# Fitting a nanobody to a GTP-binding protein

An exposed protein surface poses a mixed chemical problem: a binder must cover its oily side chains while compensating any polar group that it cuts off from water. This site, on a GTP-binding protein from Bacillota (possibly a single domain of it), spreads both kinds of group over a strand, several loops and a helix.

Target sequence: RHHHHDHGEDCTCGCHDHEHHHHHHADEVFTSWGMETIVPVTRDQLEDILKRLADTKEFGDVLRAKGMLPTENPGEWLYFDLVPQQYEIRQGRPDYTGKVCVIGASLKEEELNSLFGRG

Starting nanobody: QVQLQESGGGLVQAGGSLRLSCAKSGRSYRTYAMGWFRQAPGKEREFVAAINWSNDRTNYADSVKGRFTILRDKGMNTAYLQMNSLEPEDTAVYYCAATAKRPGGSRIEAFWGQGTQVTVSS

Computed backbone of the complex, before any changes:
Amino acid sequence: RHHHHDHGEDCTCGCHDHEHHHHHHADEVFTSWGMETIVPVTRDQLEDILKRLADTKEFGDVLRAKGMLPTENPGEWLYFDLVPQQYEIRQGRPDYTGKVCVIGASLKEEELNSLFGRG
Amino acid sequence: QVQLQESGGGLVQAGGSLRLSCAKSGRSYRTYAMGWFRQAPGKEREFVAAINWSNDRTNYADSVKGRFTILRDKGMNTAYLQMNSLEPEDTAVYYCAATAKRPGGSRIEAFWGQGTQVTVSS
């Protein structure tokens, strides 16, 4: 449950003062987090990961994510792309290691490490 | 820098057993997982087994489930692959892999060993 107040300004954003609005005065700075992984994923596991990443703020304010992850099948890798509240998974070509990148604000690095570094 | 030292490969008859070891240097790096991949001549490198360093969760390729067991010793920073009931199809170069993060770094990186040959004769 979040509000835009603090400080000084008002909270209901979206529509604040009409002519010009409305910002929280601290603009968010976007950064990136990434990792390589050797642990395979199933499609169901990846769906659960992406749903949490897209639908919650557990990991910060995620703007986008993408990656490619091995499965227990050598010829089958899962590629994903994600934006807020939406994601897509598709099969793609193998690589040496899995790779994940997340871009956003206030990213929670250790939580992301645990989420994708499942082992 | 991280280096992985594999040992334990060799020649064994079908039905036999071998145990591979992989010791990881670079103790200041935080280890996230270790595991093995294998590559037979003319084939792509394939996943064999991995173990999560913090909670011991394991993953295995379907072709080795029930025959291979991955274990770790955190104190020695070493992973082991116990291979039982070996079949000629298990013949391959086995590569150890690890994922780890350097102190102060933000990225978890993968590191690979040089490989050790396992040959299973019929």

Every complex described here is a computer model, and every outcome is a prediction drawn from it rather than a measurement. Numbering runs sequentially along each chain, with no antibody scheme, and residues belong to the binder unless marked as the target's. Each round is compared with the working design, the best so far.

## CDR3 and the target strand

Round 1. What does T99Q do in the binding loop CDR3?

Result: It ranks better and enters the working design. Thr99 only rests against target Thr37 and Ile38. Gln99 keeps those contacts and adds hydrogen bonds to target Thr37 and the backbone of target Glu36 and Ile38. Its longer reach and amide group probably outweigh a few contacts lost elsewhere.

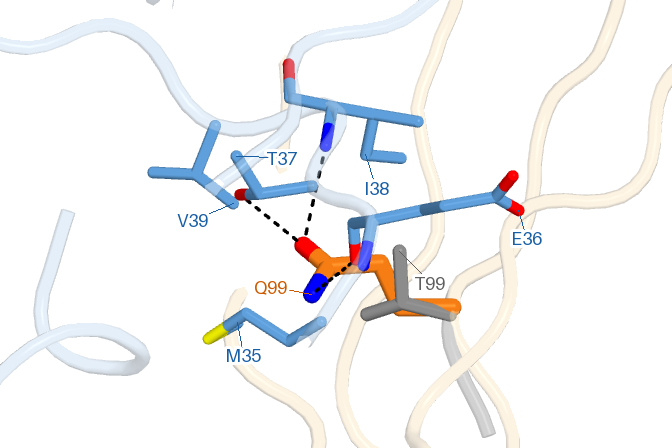
T99Q beside target Glu36 to Ile38, with the old side chain gray, the new one orange and target residues blue. Dashes in these pictures mark polar contacts in a single prediction; the discussion ignores those that don't recur across predictions.

Round 2. How does the nearby mutation A97L fare?

Result: It ranks far worse, so Ala97 stays. Alanine sits against target Ile38, whereas the leucine variant cannot be placed reliably, leaving no contacts to explain the drop.

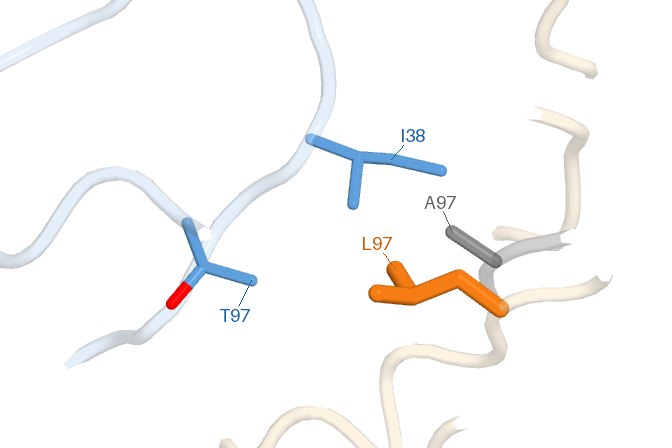
A97L with target Ile38 and Thr97.

Round 3. What follows from I108T, further along CDR3?

Result: The ranking is about level, and Ile108 stays. Threonine gives up packing against target Met35 and Asn113, keeps the backbone pairing with target Glu36, and adds another hydrogen bond to that backbone. New contacts from Ser106 and Arg107 may help balance the trade.

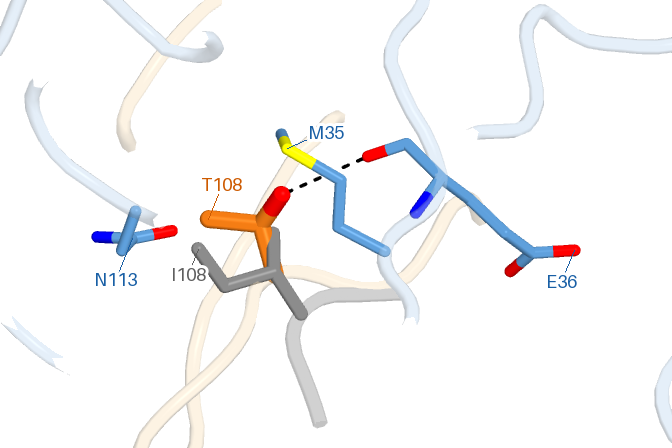
I108T with target Met35, Glu36 and Asn113.

Round 4. What does an aromatic ring bring in A97F?

Result: The predicted effect is neutral, and alanine remains. Phe97 reaches target Val39 as well as Ile38, but the binder shifts, exchanging several contacts and losing the bond from Gln99 to target Ile38. Size alone therefore seems not to explain leucine's result.

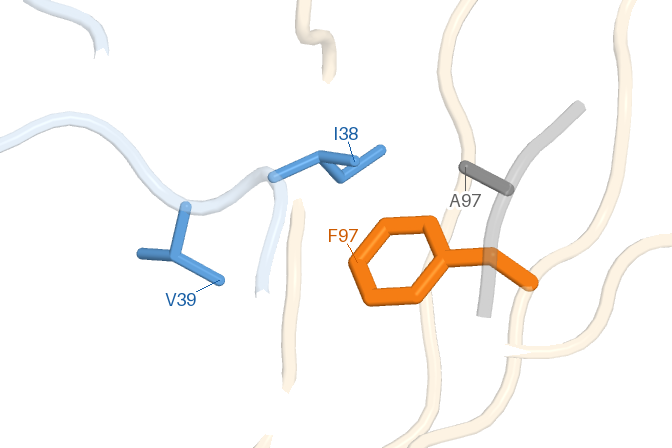
A97F with target Ile38 and Val39.

## CDR2 and the target loops

Round 5. How does N52L affect CDR2?

Result: Predicted binding is stronger, and Leu52 is carried forward. Asn52 only grazes target Gly117, while leucine settles against target Val39. Pairing two nonpolar side chains plausibly shields both from water.

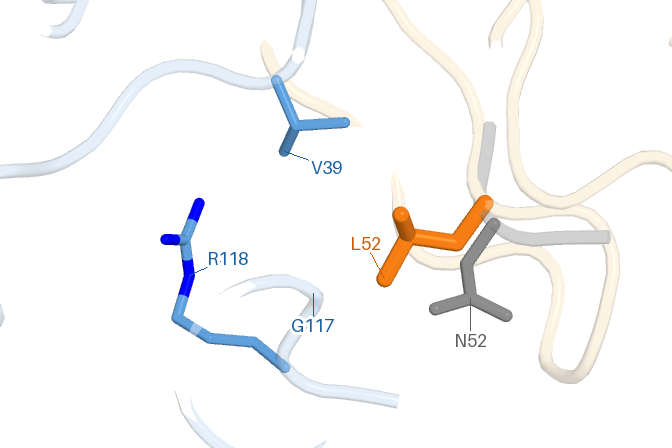
N52L with target Val39, Gly117 and Arg118.

Round 6. What happens when L52V shortens that side chain?

Result: It ranks about the same, so Leu52 stays. Valine also lies against target Val39, suggesting that nonpolar contact matters more here than exact length.

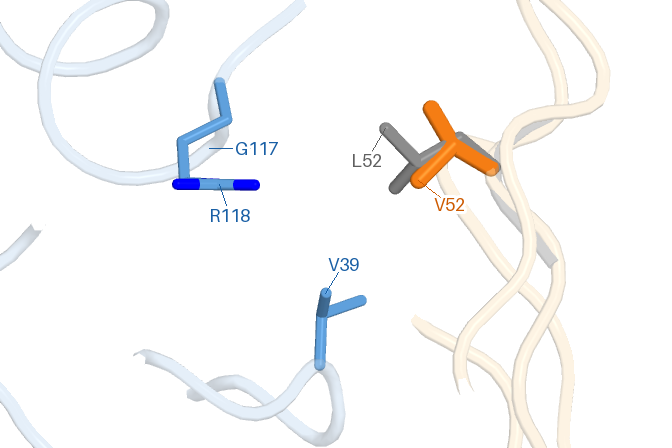
L52V with target Val39, Gly117 and Arg118.

## CDR contacts along the strand and loops

Round 7. How does Q99F fare in CDR3?

Result: It is far inferior by the score and is dropped. Glutamine's hydrogen bonds to target residues 36 to 38 give way to a model with no dependable binding position. A bulky ring unable to form those bonds probably suits this polar spot poorly.

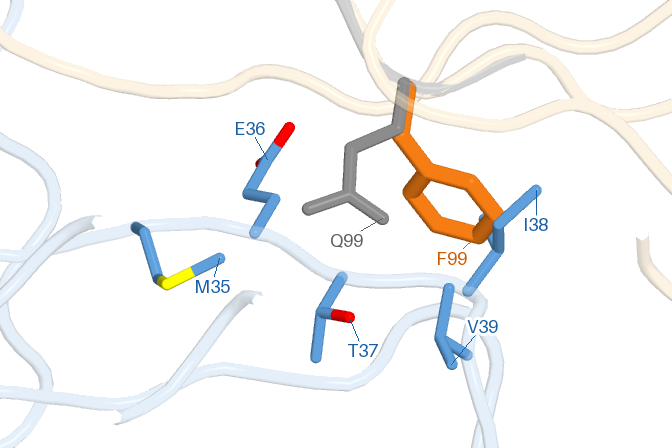
Q99F laid onto the earlier design's pose, beside target Met35 to Val39.

Round 8. What comes of exchanging positive side chains with R107K?

Result: Predicted binding is essentially unchanged, and Arg107 stays. This CDR3 arginine scarcely meets target Glu36. Lysine lies more closely against it, though without forming a salt bridge.

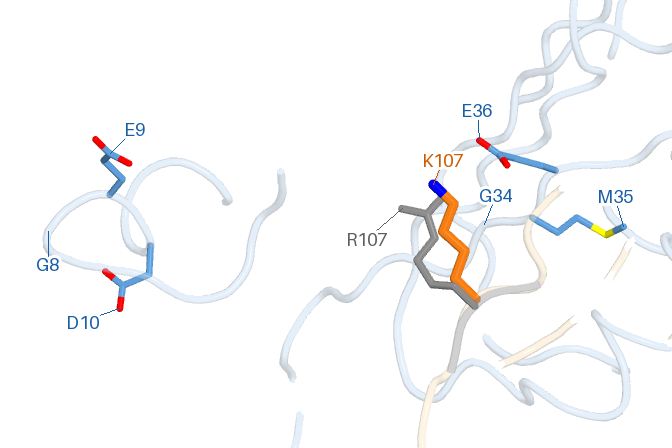
R107K with target Gly34 to Glu36.

Round 9. What does trimming to a methyl group do in Q99A?

Result: The predicted effect is negative, so Gln99 remains. Alanine loses glutamine's hydrogen bonds and merely brushes target Ile38, which likely explains the decline. Framework Trp112 also loses its bond to target Thr97.

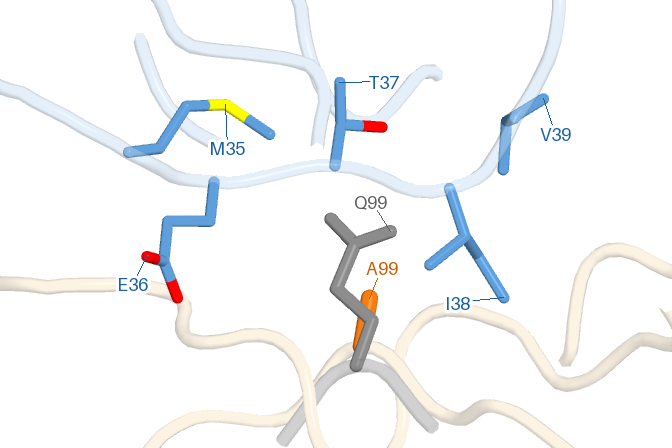
Q99A with target Met35 to Val39.

Round 10. How does CDR2 respond to N59G?

Result: The design ranks far worse, and Asn59 is retained. Asparagine lies against target Pro40 and Glu72 and hydrogen-bonds to the latter. Glycine holds no lasting contact and the binder shifts, suggesting that Asn59 helps set its orientation.

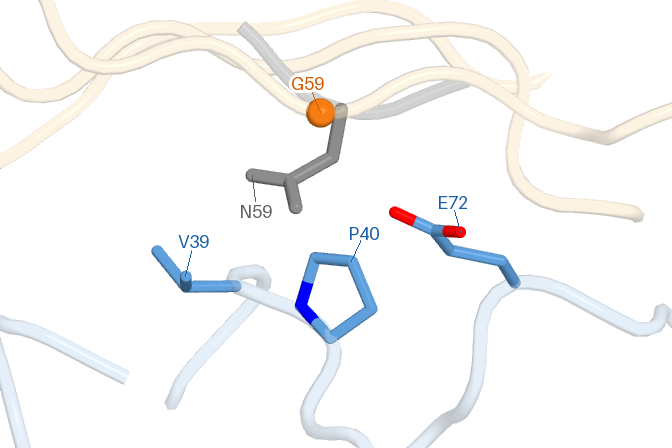
N59G with target Val39, Pro40 and Glu72.

Round 11. What does a small hydroxyl side chain do in Q99S?

Result: Predicted binding is weaker, so glutamine stays. Serine bonds to the backbone of target Ile38 but loses the links to target Glu36 and Thr37. It appears too short to span them, and a new salt bridge from Arg30 to target Glu110 does not make up the difference.

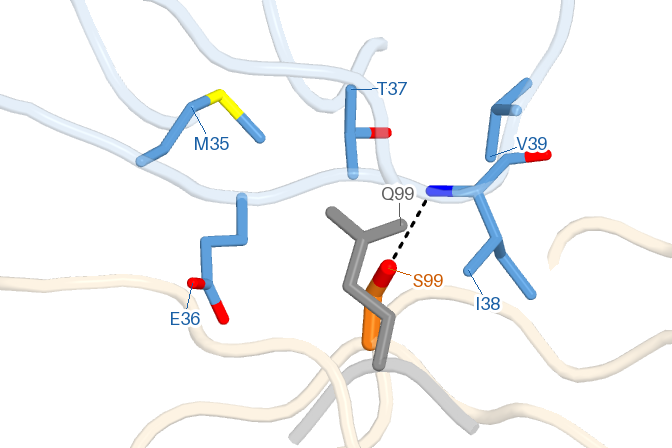
Q99S with target Met35 to Val39.

Round 12. What follows when R107L removes a charge?

Result: It is level by the score and is not adopted. Leucine trades arginine's faint contact with target Glu36 for packing against target Gly34 and Met35. Changes elsewhere may cancel out: Arg30 pairs with target Glu110, while Asn59 loses its bond to target Glu72.

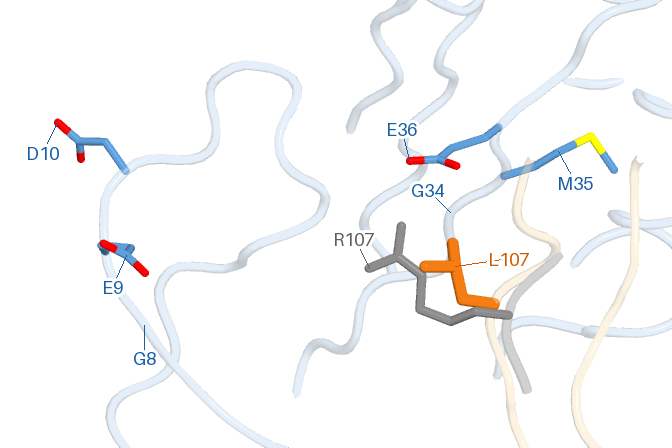
R107L with target Gly34 to Glu36.

Round 13. How does G35A, which adds a methyl group in CDR1, compare?

Result: It ranks worse, and Gly35 stays. Alanine presses against target Ile38, which glycine hardly reaches, but Asn59 loses its contact with target Pro40 and its bond to target Glu72. The local gain may disturb the neighbouring fit.

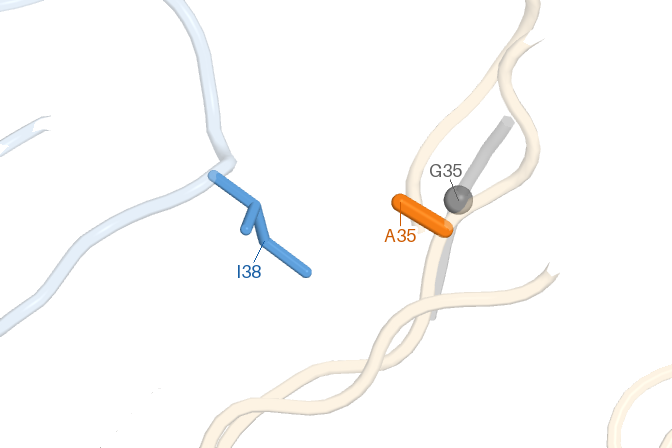
G35A with target Ile38.

Round 14. What does a branched hydrocarbon do in Q99I?

Result: The predicted effect is strongly negative, and Gln99 remains. Isoleucine contacts target Thr37 and Ile38 but makes none of glutamine's hydrogen bonds. Nonpolar bulk may cover polar groups without satisfying them, which would fit isoleucine and phenylalanine costing more than alanine or serine.

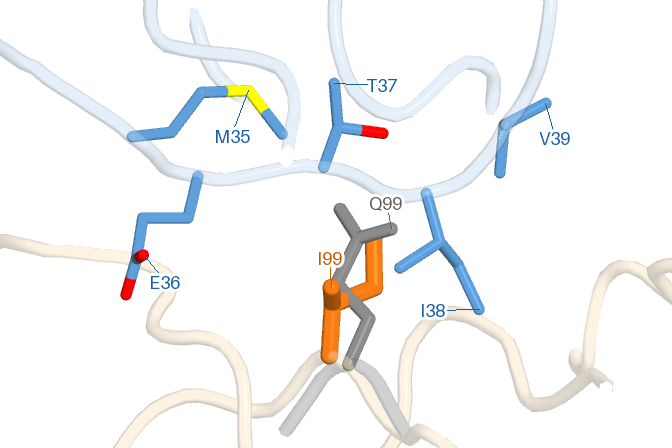
Q99I with target Met35 to Val39.

## Around the target's C-terminal helix and tail

Round 15. What does S54E do by adding a negative charge to CDR2?

Result: The ranking hardly moves, and Ser54 stays. Serine only skims target Gly119, and glutamate finds no stable partner, so it probably faces solvent.

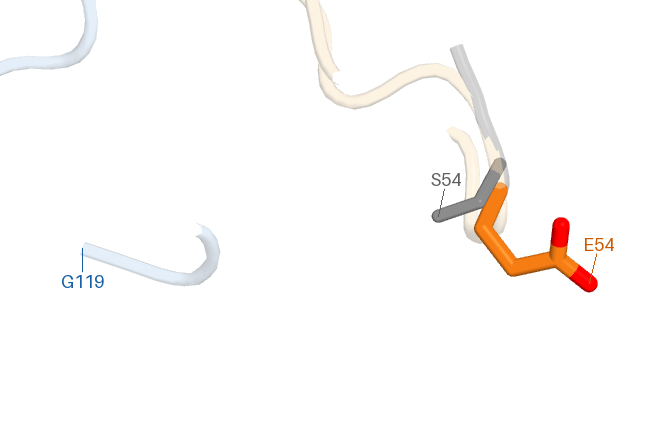
S54E with target Gly119.

Round 16. How does I108R fare in CDR3?

Result: It is superior by the score and joins the working design. Arginine preserves the packing against target Met35 and the backbone pairing with target Glu36. Where isoleucine leans on target Asn113, arginine hydrogen-bonds to its backbone. A long hydrocarbon stem with a polar tip seems to serve both strand and helix, although Gln99 loses its bond to target Ile38.

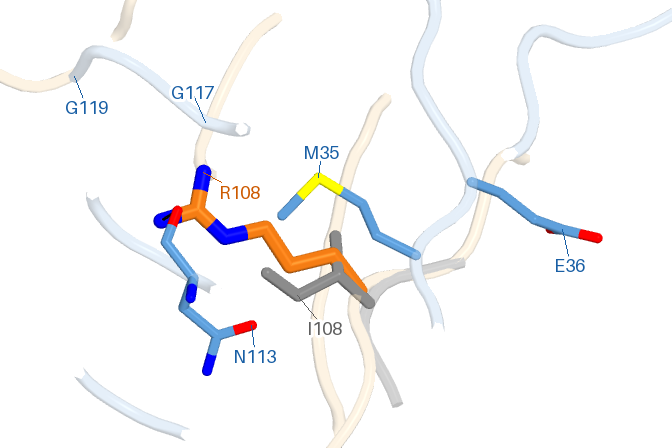
I108R with target Met35, Glu36 and Asn113.

## The whole interface

The best design carries T99Q+N52L+I108R. It ranks far better than the start, and its interface is modelled with confidence.

Final sequence: QVQLQESGGGLVQAGGSLRLSCAKSGRSYRTYAMGWFRQAPGKEREFVAAILWSNDRTNYADSVKGRFTILRDKGMNTAYLQMNSLEPEDTAVYYCAAQAKRPGGSRREAFWGQGTQVTVSS

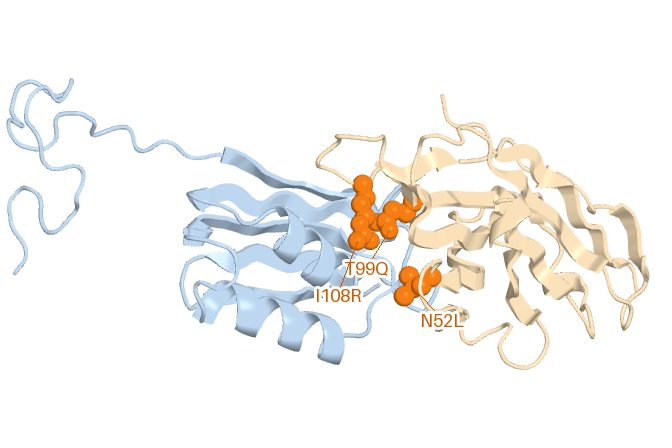
The final complex, with the target pale blue, the binder pale orange and the mutated side chains as orange spheres.

The predictions favor a binder that hydrogen-bonds along the target strand and covers the nonpolar loop beside it. That means glutamine's long amide at 99 for target Glu36 and Thr37, arginine at 108 for target Met35 and Asn113, and leucine or valine at 52 for target Val39. They also favor keeping Asn59 against target Pro40 and Glu72. Framework Phe37 and Phe47 add packing, and Glu44 and Lys65 form salt bridges with target Arg93 and Glu72, though no round tests these four.

Positions 54 and 107 tolerate the mutations tried. The predictions disfavor short or nonpolar side chains at 99, glycine at 59, alanine at 35 and leucine at 97.